# Shaping a nanobody against a sponge death domain protein

An exposed isoleucine on a helix sits at the centre of this site, between a loop containing proline and glycine and a stretch bearing arginine, tyrosine and glutamine. The target is a death domain-containing protein from Amphimedon queenslandica.

Target sequence: MKQKHVLSGDKELNLDAVTRIFGSSAHHYMLIGNGLGVRTADLMPIPGTADINSRYVFQRWFEANRNISWNTLIKLCDNYPDELGKAKSELLKYIGQSPDSASSDTQQLPN

Starting nanobody: QVQLQESGGGLVQAGGSLRLSCAASGSLSSIINAGWYRQAPGKEREFVATIRNSGSTYYADSVKGRFTISRDNAKNTVYLQMNSLKPEDTAVYYCAVVATDPRRPSIFYRYWGQGTQVTVSS

Computed backbone of the complex, before any changes:
Amino acid sequence: MKQKHVLSGDKELNLDAVTRIFGSSAHHYMLIGNGLGVRTADLMPIPGTADINSRYVFQRWFEANRNISWNTLIKLCDNYPDELGKAKSELLKYIGQSPDSASSDTQQLPN
Amino acid sequence: QVQLQESGGGLVQAGGSLRLSCAASGSLSSIINAGWYRQAPGKEREFVATIRNSGSTYYADSVKGRFTISRDNAKNTVYLQMNSLKPEDTAVYYCAVVATDPRRPSIFYRYWGQGTQVTVSS
């Protein structure tokens, strides 16, 4: 008894999800912002606030509303494997665990 | 909208103490991070201290051991206890808060106070 369409609040591409996925890489927020085409120069490198700055980067990315997809984030991580390898692992784990209602045997990456 | 009301600045002799307060009011859900910054004439604004909603604190090296940041969540107020003050601590001190708005609780907003003057005479 499985539904034929996807309702994926837990697997939705949103601020809370990306903040969690990139949590261990938050100190790379300038690199992430540059790769996503959003400004970071006004973000102050205050001790203990890298996660806040990372969240600001993702807020700006969503507000710009350009290329908002999991594939964009995968490509970003692939461009910086040393810096974002852990983030990529968390990202694939997050989307690979999604129970897609259209096909229970298939995990599809959003594009 | 969040308003920050700073108080506690003034003139004090070197070696003395001051306690700054920053009361946050208005439409806010939670304060994620709060901090104190300062700007002396002809200098860039610099970090002094921050405190997280977890209670974790961070200090600039120039103030460690002399300044203590704290917060009272019930009053939405952040404090900076400044001990063993030196003439080089003379600056305008600004409170800053990162908070969420109840209408958009996923969005982090940064707010700044208007500043309070601290003058330490030798």
């Amino acid at each position: 008894m499985k539904q034929k369409h996807v309702l994926s609040g837990d697997k939705e591409l949103n601020l809370d999800a990306v903040t969690r996925i990139f949590g261990s890489s938050a100190h790379h927020y300038m690199l992430i912002g540059n790769g996503l085409g959003v400004r970071t120069a006004d973000l102050m490198p205050i001790p203990g606030t890298a996660d806040i700055n990372s969240r600001y980067v993702f807020q700006r990315w969503f507000e710009a509303n350009r290329n908002i997809s999991w594939n964009t984030l995968i490509k970003l991580c692939d461009n910086y494997p040393d810096e974002l390898g852990k983030a990529k692992s968390e990202l694939l784990k997050y989307i690979g665990q999604s129970p897609d209602s259209a096909s229970s045997d298939t995990q599809q990456l959003p594009n | 909208q969040v308003q920050l009301q700073e108080s506690g600045g003034g003139l004090v002799q070197a070696g003395g103490s001051l306690r700054l307060s920053c009361a946050a009011s208005g439409s806010l859900s939670s304060i994620i991070n709060a901090g104190w910054y300062r700007q002396a004439p002809g200098k860039e604004r610099e970090f002094v201290a921050t405190i997280r909603n977890s209670g974790s604190t961070y200090y600039a090296d120039s103030v460690k051991g002399r300044f203590t940041i704290s917060r009272d969540n019930a009053k939405n107020t952040v404090y900076l206890q400044m001990n063993s003050l030196k003439p080089e601590d003379t600056a305008v001190y600004y409170c800053a808060v990162v908070a969420t708005d109840p209408r958009r609780p996923s969005i982090f907003y940064r707010y700044w106070g208007q500043g309070t003057q601290v003058t330490v005479s030798s």

Every structure and binding change here is computed, and none has been checked by experiment. Numbering runs sequentially along each chain rather than following an antibody scheme.

Initially, the binder's three loops, CDR1 to CDR3, converge on that isoleucine, target I52. CDR3 also covers target R55, Y56 and Q59, while CDR2 and framework residues Y37 and F47 meet the target loop around P47. Mutations always refer to the binder, and each design is built from and compared with the incumbent, the best so far.

## CDR3 and neighbouring loops

Would R52→M + Y58→V + F108→W make the binder hold the target any differently?

Result: Yes, far more weakly by prediction, with no reliable pose. In CDR2, R52 forms a salt bridge with target D51 and a hydrogen bond to the target's G48 backbone, while Y58 rests against target P47 and G48. Methionine cannot make that bridge and valine is much smaller than tyrosine. The tryptophan in CDR3 cannot be judged separately.

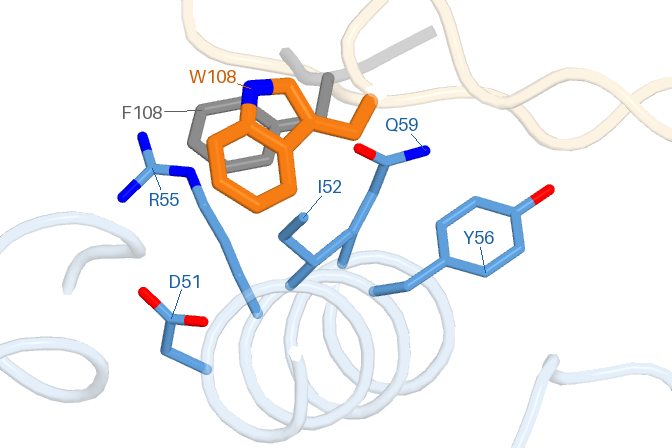
F108→W beside target D51, I52, R55, Y56 and Q59, with the old side chain gray, the new one orange and target residues blue. Here and below, any dashes link polar atoms that lie close in one sampled model; some don't hold up in repeat predictions, and the text doesn't count them.

Is it correct to say that A99→R + F108→L outperforms the incumbent?

Result: Incorrect; it is predicted to bind far worse. Position 99 makes no stable contact either way, and leucine keeps F108's partners, target I52, R55, Y56 and Q59. Binder S106 trades target R55 for L15 and D16, while binder F47 and I107 lose target P47 and Q59 respectively, suggesting a shifted fit.

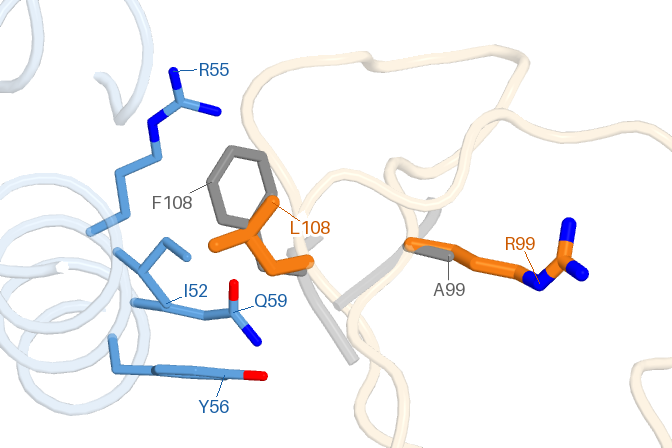
F108→L and A99→R, with target I52, R55, Y56 and Q59.

Does N33→S + T50→N + F108→L retain, exceed or fall short of the incumbent's binding?

Result: It falls short in the prediction. The shorter serine in CDR1 only grazes target I52, which binder R52 also stops touching. Position 50 stays marginal and leucine again keeps its partners, so thinner cover over the isoleucine is a plausible cause.

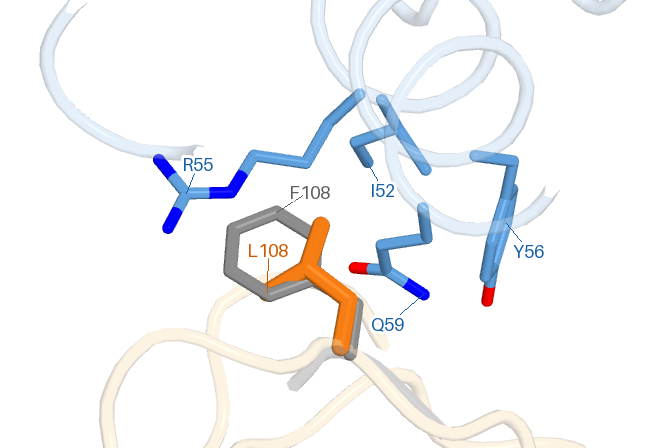
F108→L with target I52, R55, Y56 and Q59.

Would you expect I32→T + Y109→F to destabilise the complex?

Result: Yes, severe destabilisation is predicted, and no dependable pose emerges. Binder I32 lies against target I52, whereas Y109 merely brushes target Y56. Polar threonine may suit a hydrophobic contact poorly, though neither mutation is tested alone.

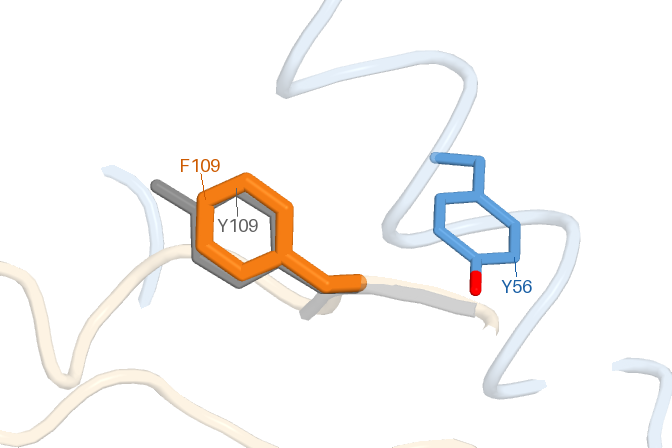
Y109→F near target Y56, overlaid on the incumbent's pose.

What's the verdict on N33→S + I107→Y + R110→Y?

Result: Unfavourable, with much weaker predicted binding. Y107 reaches beyond target Q59 to L15 and E63, and Y110 still meets target Y56. However, binder F108 loses that tyrosine and S33 hardly reaches target I52. New contacts at the edge apparently do not compensate.

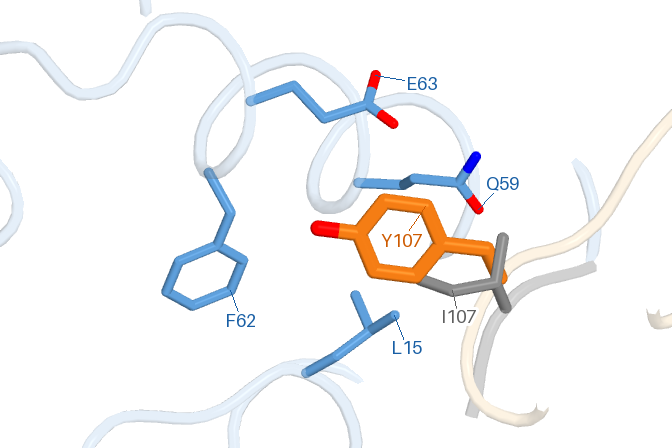
I107→Y with target L15, Q59, F62 and E63.

Would I107→V + F108→M change how well the binder holds the target?

Result: Yes, computed binding is far weaker. Valine only skims target Q59 and L15, while methionine keeps F108's partners. Binder S106 gains target L15, and R110 gains a backbone hydrogen bond with target Y56. The contacts hardly explain so large a loss, although a flexible chain may fill the space less well than a ring.

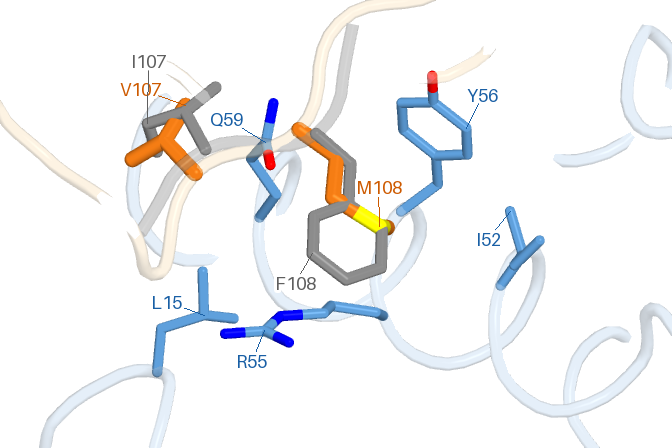
F108→M and I107→V with target L15, I52, R55, Y56 and Q59.

## CDR2 and the target loop

Is it correct that N33→K + R52→N + Y58→G outperforms the incumbent?

Result: Incorrect; it is predicted to underperform badly and has no trustworthy pose. Asparagine lacks the charge and reach that R52 offers target D51, glycine removes the ring over target P47, and lysine puts a charge beside hydrophobic target I52. Any of these could contribute.

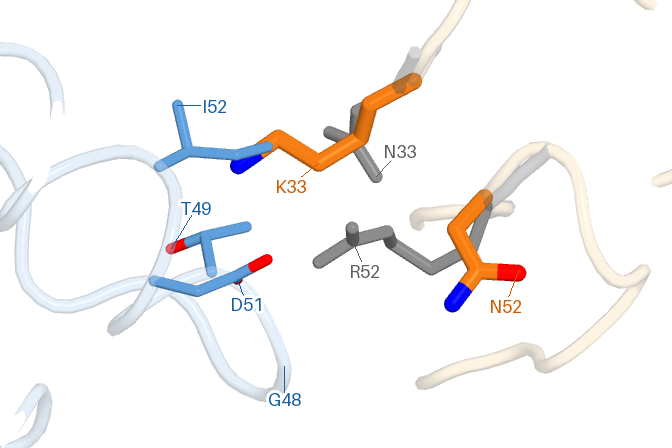
R52→N and N33→K, overlaid on the incumbent's pose, with target G48, T49, D51 and I52.

Does R52→Y + Y58→G + R110→I retain, exceed or fall short of the incumbent's binding?

Result: It is predicted to fall far short, with its placement uncertain. Both the salt bridge and the ring at 58 are again removed, which obscures any effect of isoleucine near target Y56.

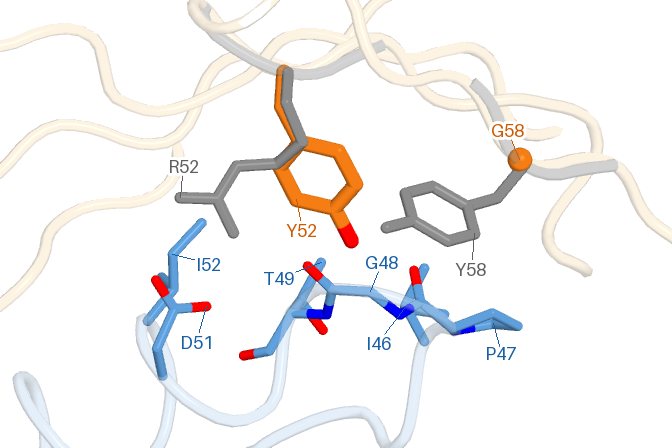
R52→Y and Y58→G, overlaid on the incumbent's pose, with target I46 to T49, D51 and I52.

Would you expect I32→V + N33→S + Y58→F to destabilise the complex?

Result: Yes, the modelled complex is less stable. Valine still meets target I52, and phenylalanine still covers target P47 and G48. The visible loss is serine's fading contact with target I52, making it the likeliest culprit.

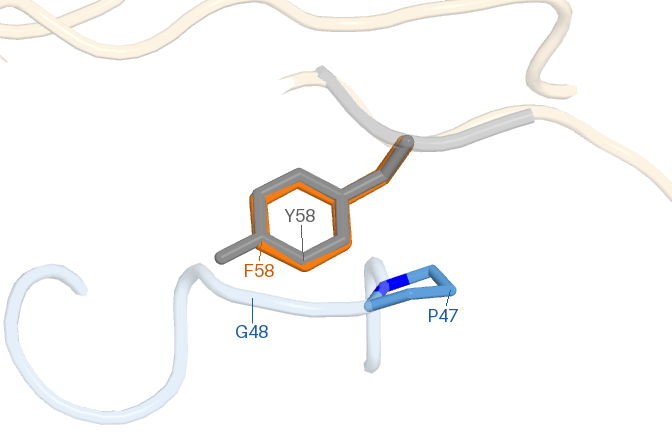
Y58→F with target P47 and G48.

## Around the target helix

What's the verdict on R110→P?

Result: Favourable: predicted binding improves, and this becomes the incumbent. Proline keeps the contact with target Y56, and framework W112 gains one with target M44. Proline's ring suits an aromatic face and may also stiffen CDR3. In this model binder F108 no longer lies against target Y56, and S106 hydrogen-bonds to target D16.

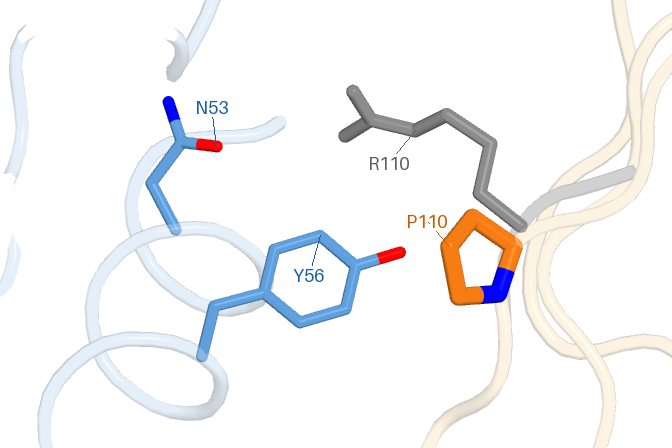
R110→P with target N53 and Y56.

Would R52→Y + Y58→H + F108→R bind any differently from the new incumbent?

Result: Yes, far more weakly by prediction, and without a credible pose. The bridge to target D51 goes, and a smaller, more polar ring replaces Y58. Arginine at 108 would also bring positive charge close to target R55.

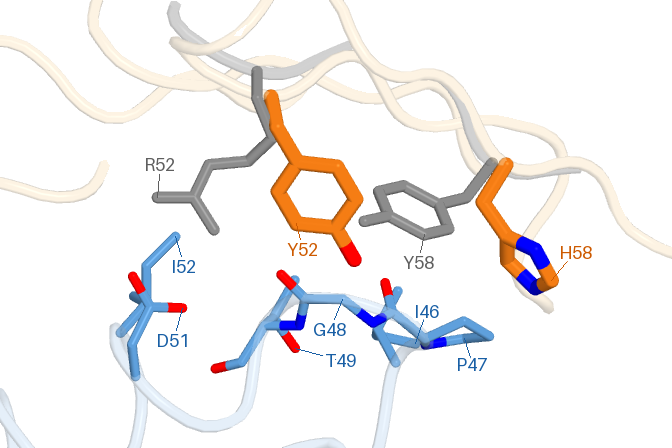
R52→Y and Y58→H, overlaid on the incumbent's pose, with target I46 to T49, D51 and I52.

Is it correct that N33→R + R52→T + Y58→F outperforms the incumbent?

Result: Incorrect; predicted binding is far poorer and the pose is unresolved. Position 58 keeps a ring, but threonine cannot form the salt bridge. Arginine at 33, where asparagine meets target I52, apparently cannot stand in for R52.

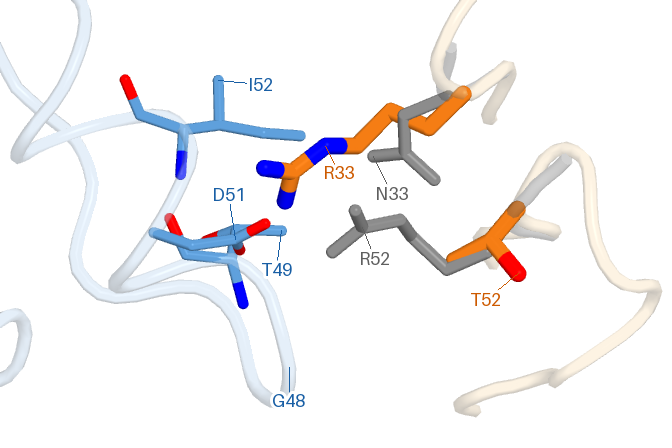
N33→R and R52→T, overlaid on the incumbent's pose, with target G48, T49, D51 and I52.

Does V98→I + I107→W + F108→R retain, exceed or fall short of the incumbent's binding?

Result: It is computed to fall far short, with no reliable placement. Larger side chains may crowd target I52 at position 98 and target Q59 at position 107. Arginine again replaces the ring beside target R55, so repulsion is also possible.

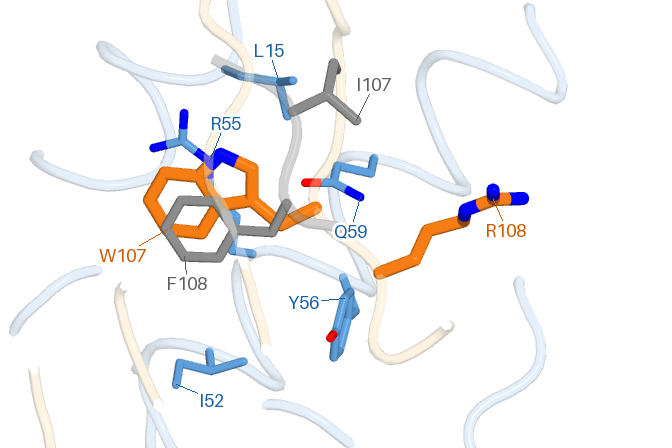
F108→R and I107→W, overlaid on the incumbent's pose, with target L15, I52, R55, Y56 and Q59.

Would you expect S56→R + S106→E + F108→W to destabilise the complex?

Result: No, it is predicted to be more stable, and all three mutations are carried forward. Tryptophan offers target I52 and R55 a broader ring and keeps the backbone hydrogen bond with target Q59. E106 gives up serine's bond to target D16 but lies against target L15 and keeps its backbone bond with target R55. Binder R56 has no lasting contact. Credit cannot be divided, but tryptophan is evidently tolerated, pointing to the CDR2 mutations as the problem in the first design.

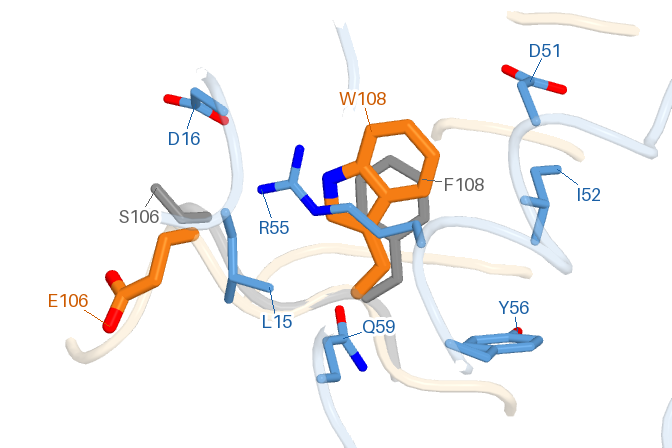
F108→W and S106→E with target L15, D16, D51, I52, R55, Y56 and Q59.

## Near the central isoleucine and along CDR3

What's the verdict on N33→S alone?

Result: Unfavourable, with weaker predicted binding. Asparagine sits against target I52, which serine scarcely reaches. This isolates a cost that probably contributed to the earlier designs containing S33.

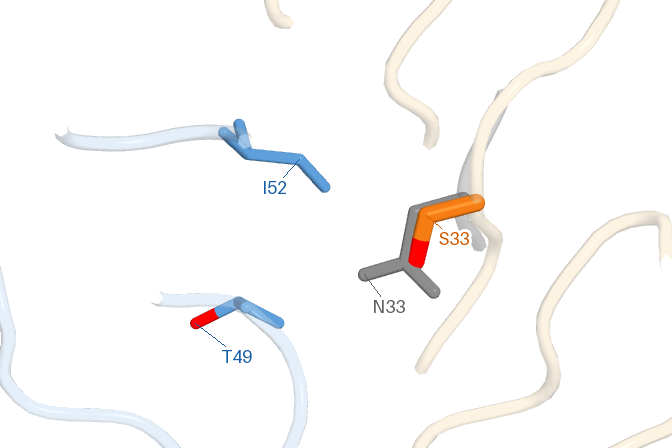
N33→S with target T49 and I52.

Would R103→E + Y109→V alter how well the binder holds the target?

Result: Yes, predicted binding is stronger, and both mutations join the incumbent. Position 103 has no stable target contact, and 109 only brushes target Y56, before and after. Binder I32 regains contact with target I52, so the benefit may be indirect, through loop shape or overall charge.

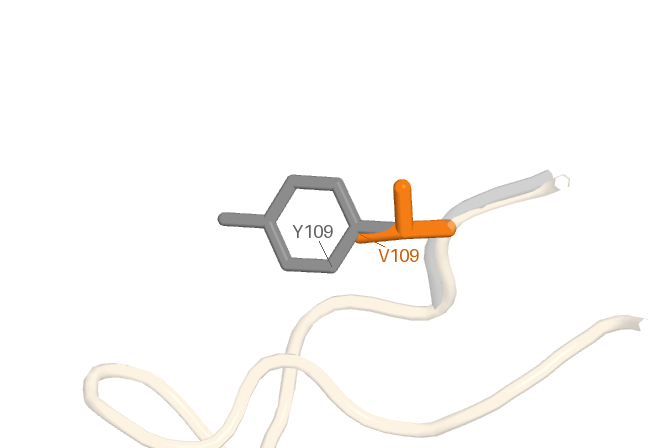
Y109→V, with no target residue close enough to be drawn.

Is it correct that R52→Y alone outperforms the incumbent?

Result: Incorrect; it is predicted to bind far worse. Tyrosine hydrogen-bonds to target D51 and the G48 backbone and lies against target D51 and I52. Yet the salt bridge is gone, and binder W112 loses target M44. A neutral hydrogen bond seems a poor substitute for the charge pair, consistent with every other replacement of R52.

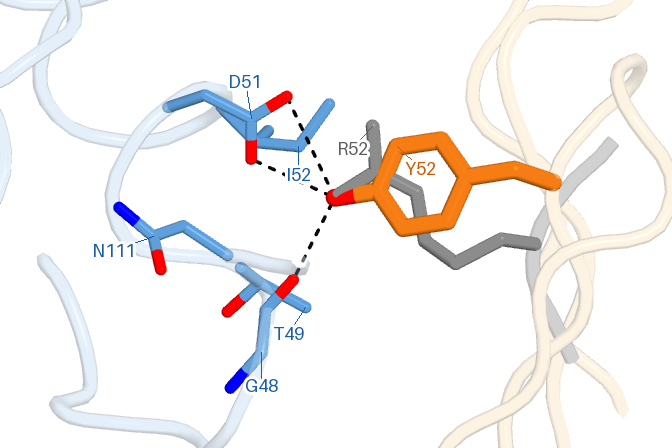
R52→Y with target G48, T49, D51, I52 and N111.

## What this target wants from a binder

The best design carries S56→R + R103→E + S106→E + F108→W + Y109→V + R110→P. It is predicted to bind far better than the starting nanobody, with a confidently modelled interface.

Final sequence: QVQLQESGGGLVQAGGSLRLSCAASGSLSSIINAGWYRQAPGKEREFVATIRNSGRTYYADSVKGRFTISRDNAKNTVYLQMNSLKPEDTAVYYCAVVATDPERPEIWVPYWGQGTQVTVSS

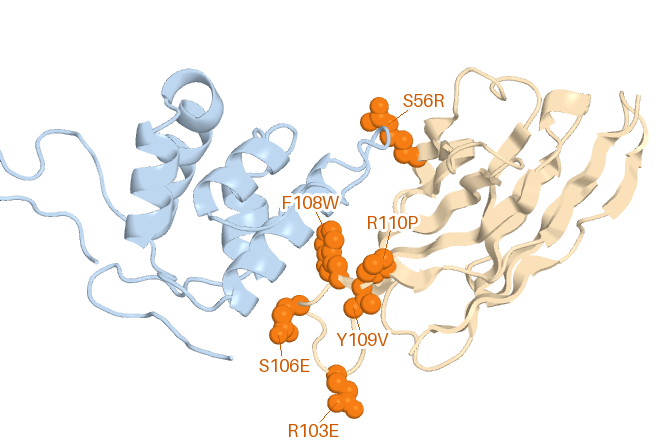
The final complex, with the target pale blue, the binder pale orange and side chains that differ from the start as orange spheres.

The predictions favour arginine at binder position 52, paired with target D51, and close cover of target I52 by binder I32, N33, V98 and an aromatic ring at 108. They favour proline at 110 against target Y56. The best design also keeps Y58 over target P47 and G48, I107 against target Q59, and framework aromatics Y37, F47 and W112 along the target loop. Its mutations at 56, 103, 106, 108 and 109 are supported only in combination.

The clearest things to avoid are replacing R52 and shortening N33 to serine. Designs with a non-aromatic residue at 108, or a replacement for Y58 or I107, also fare worse in the predictions, though always alongside other mutations.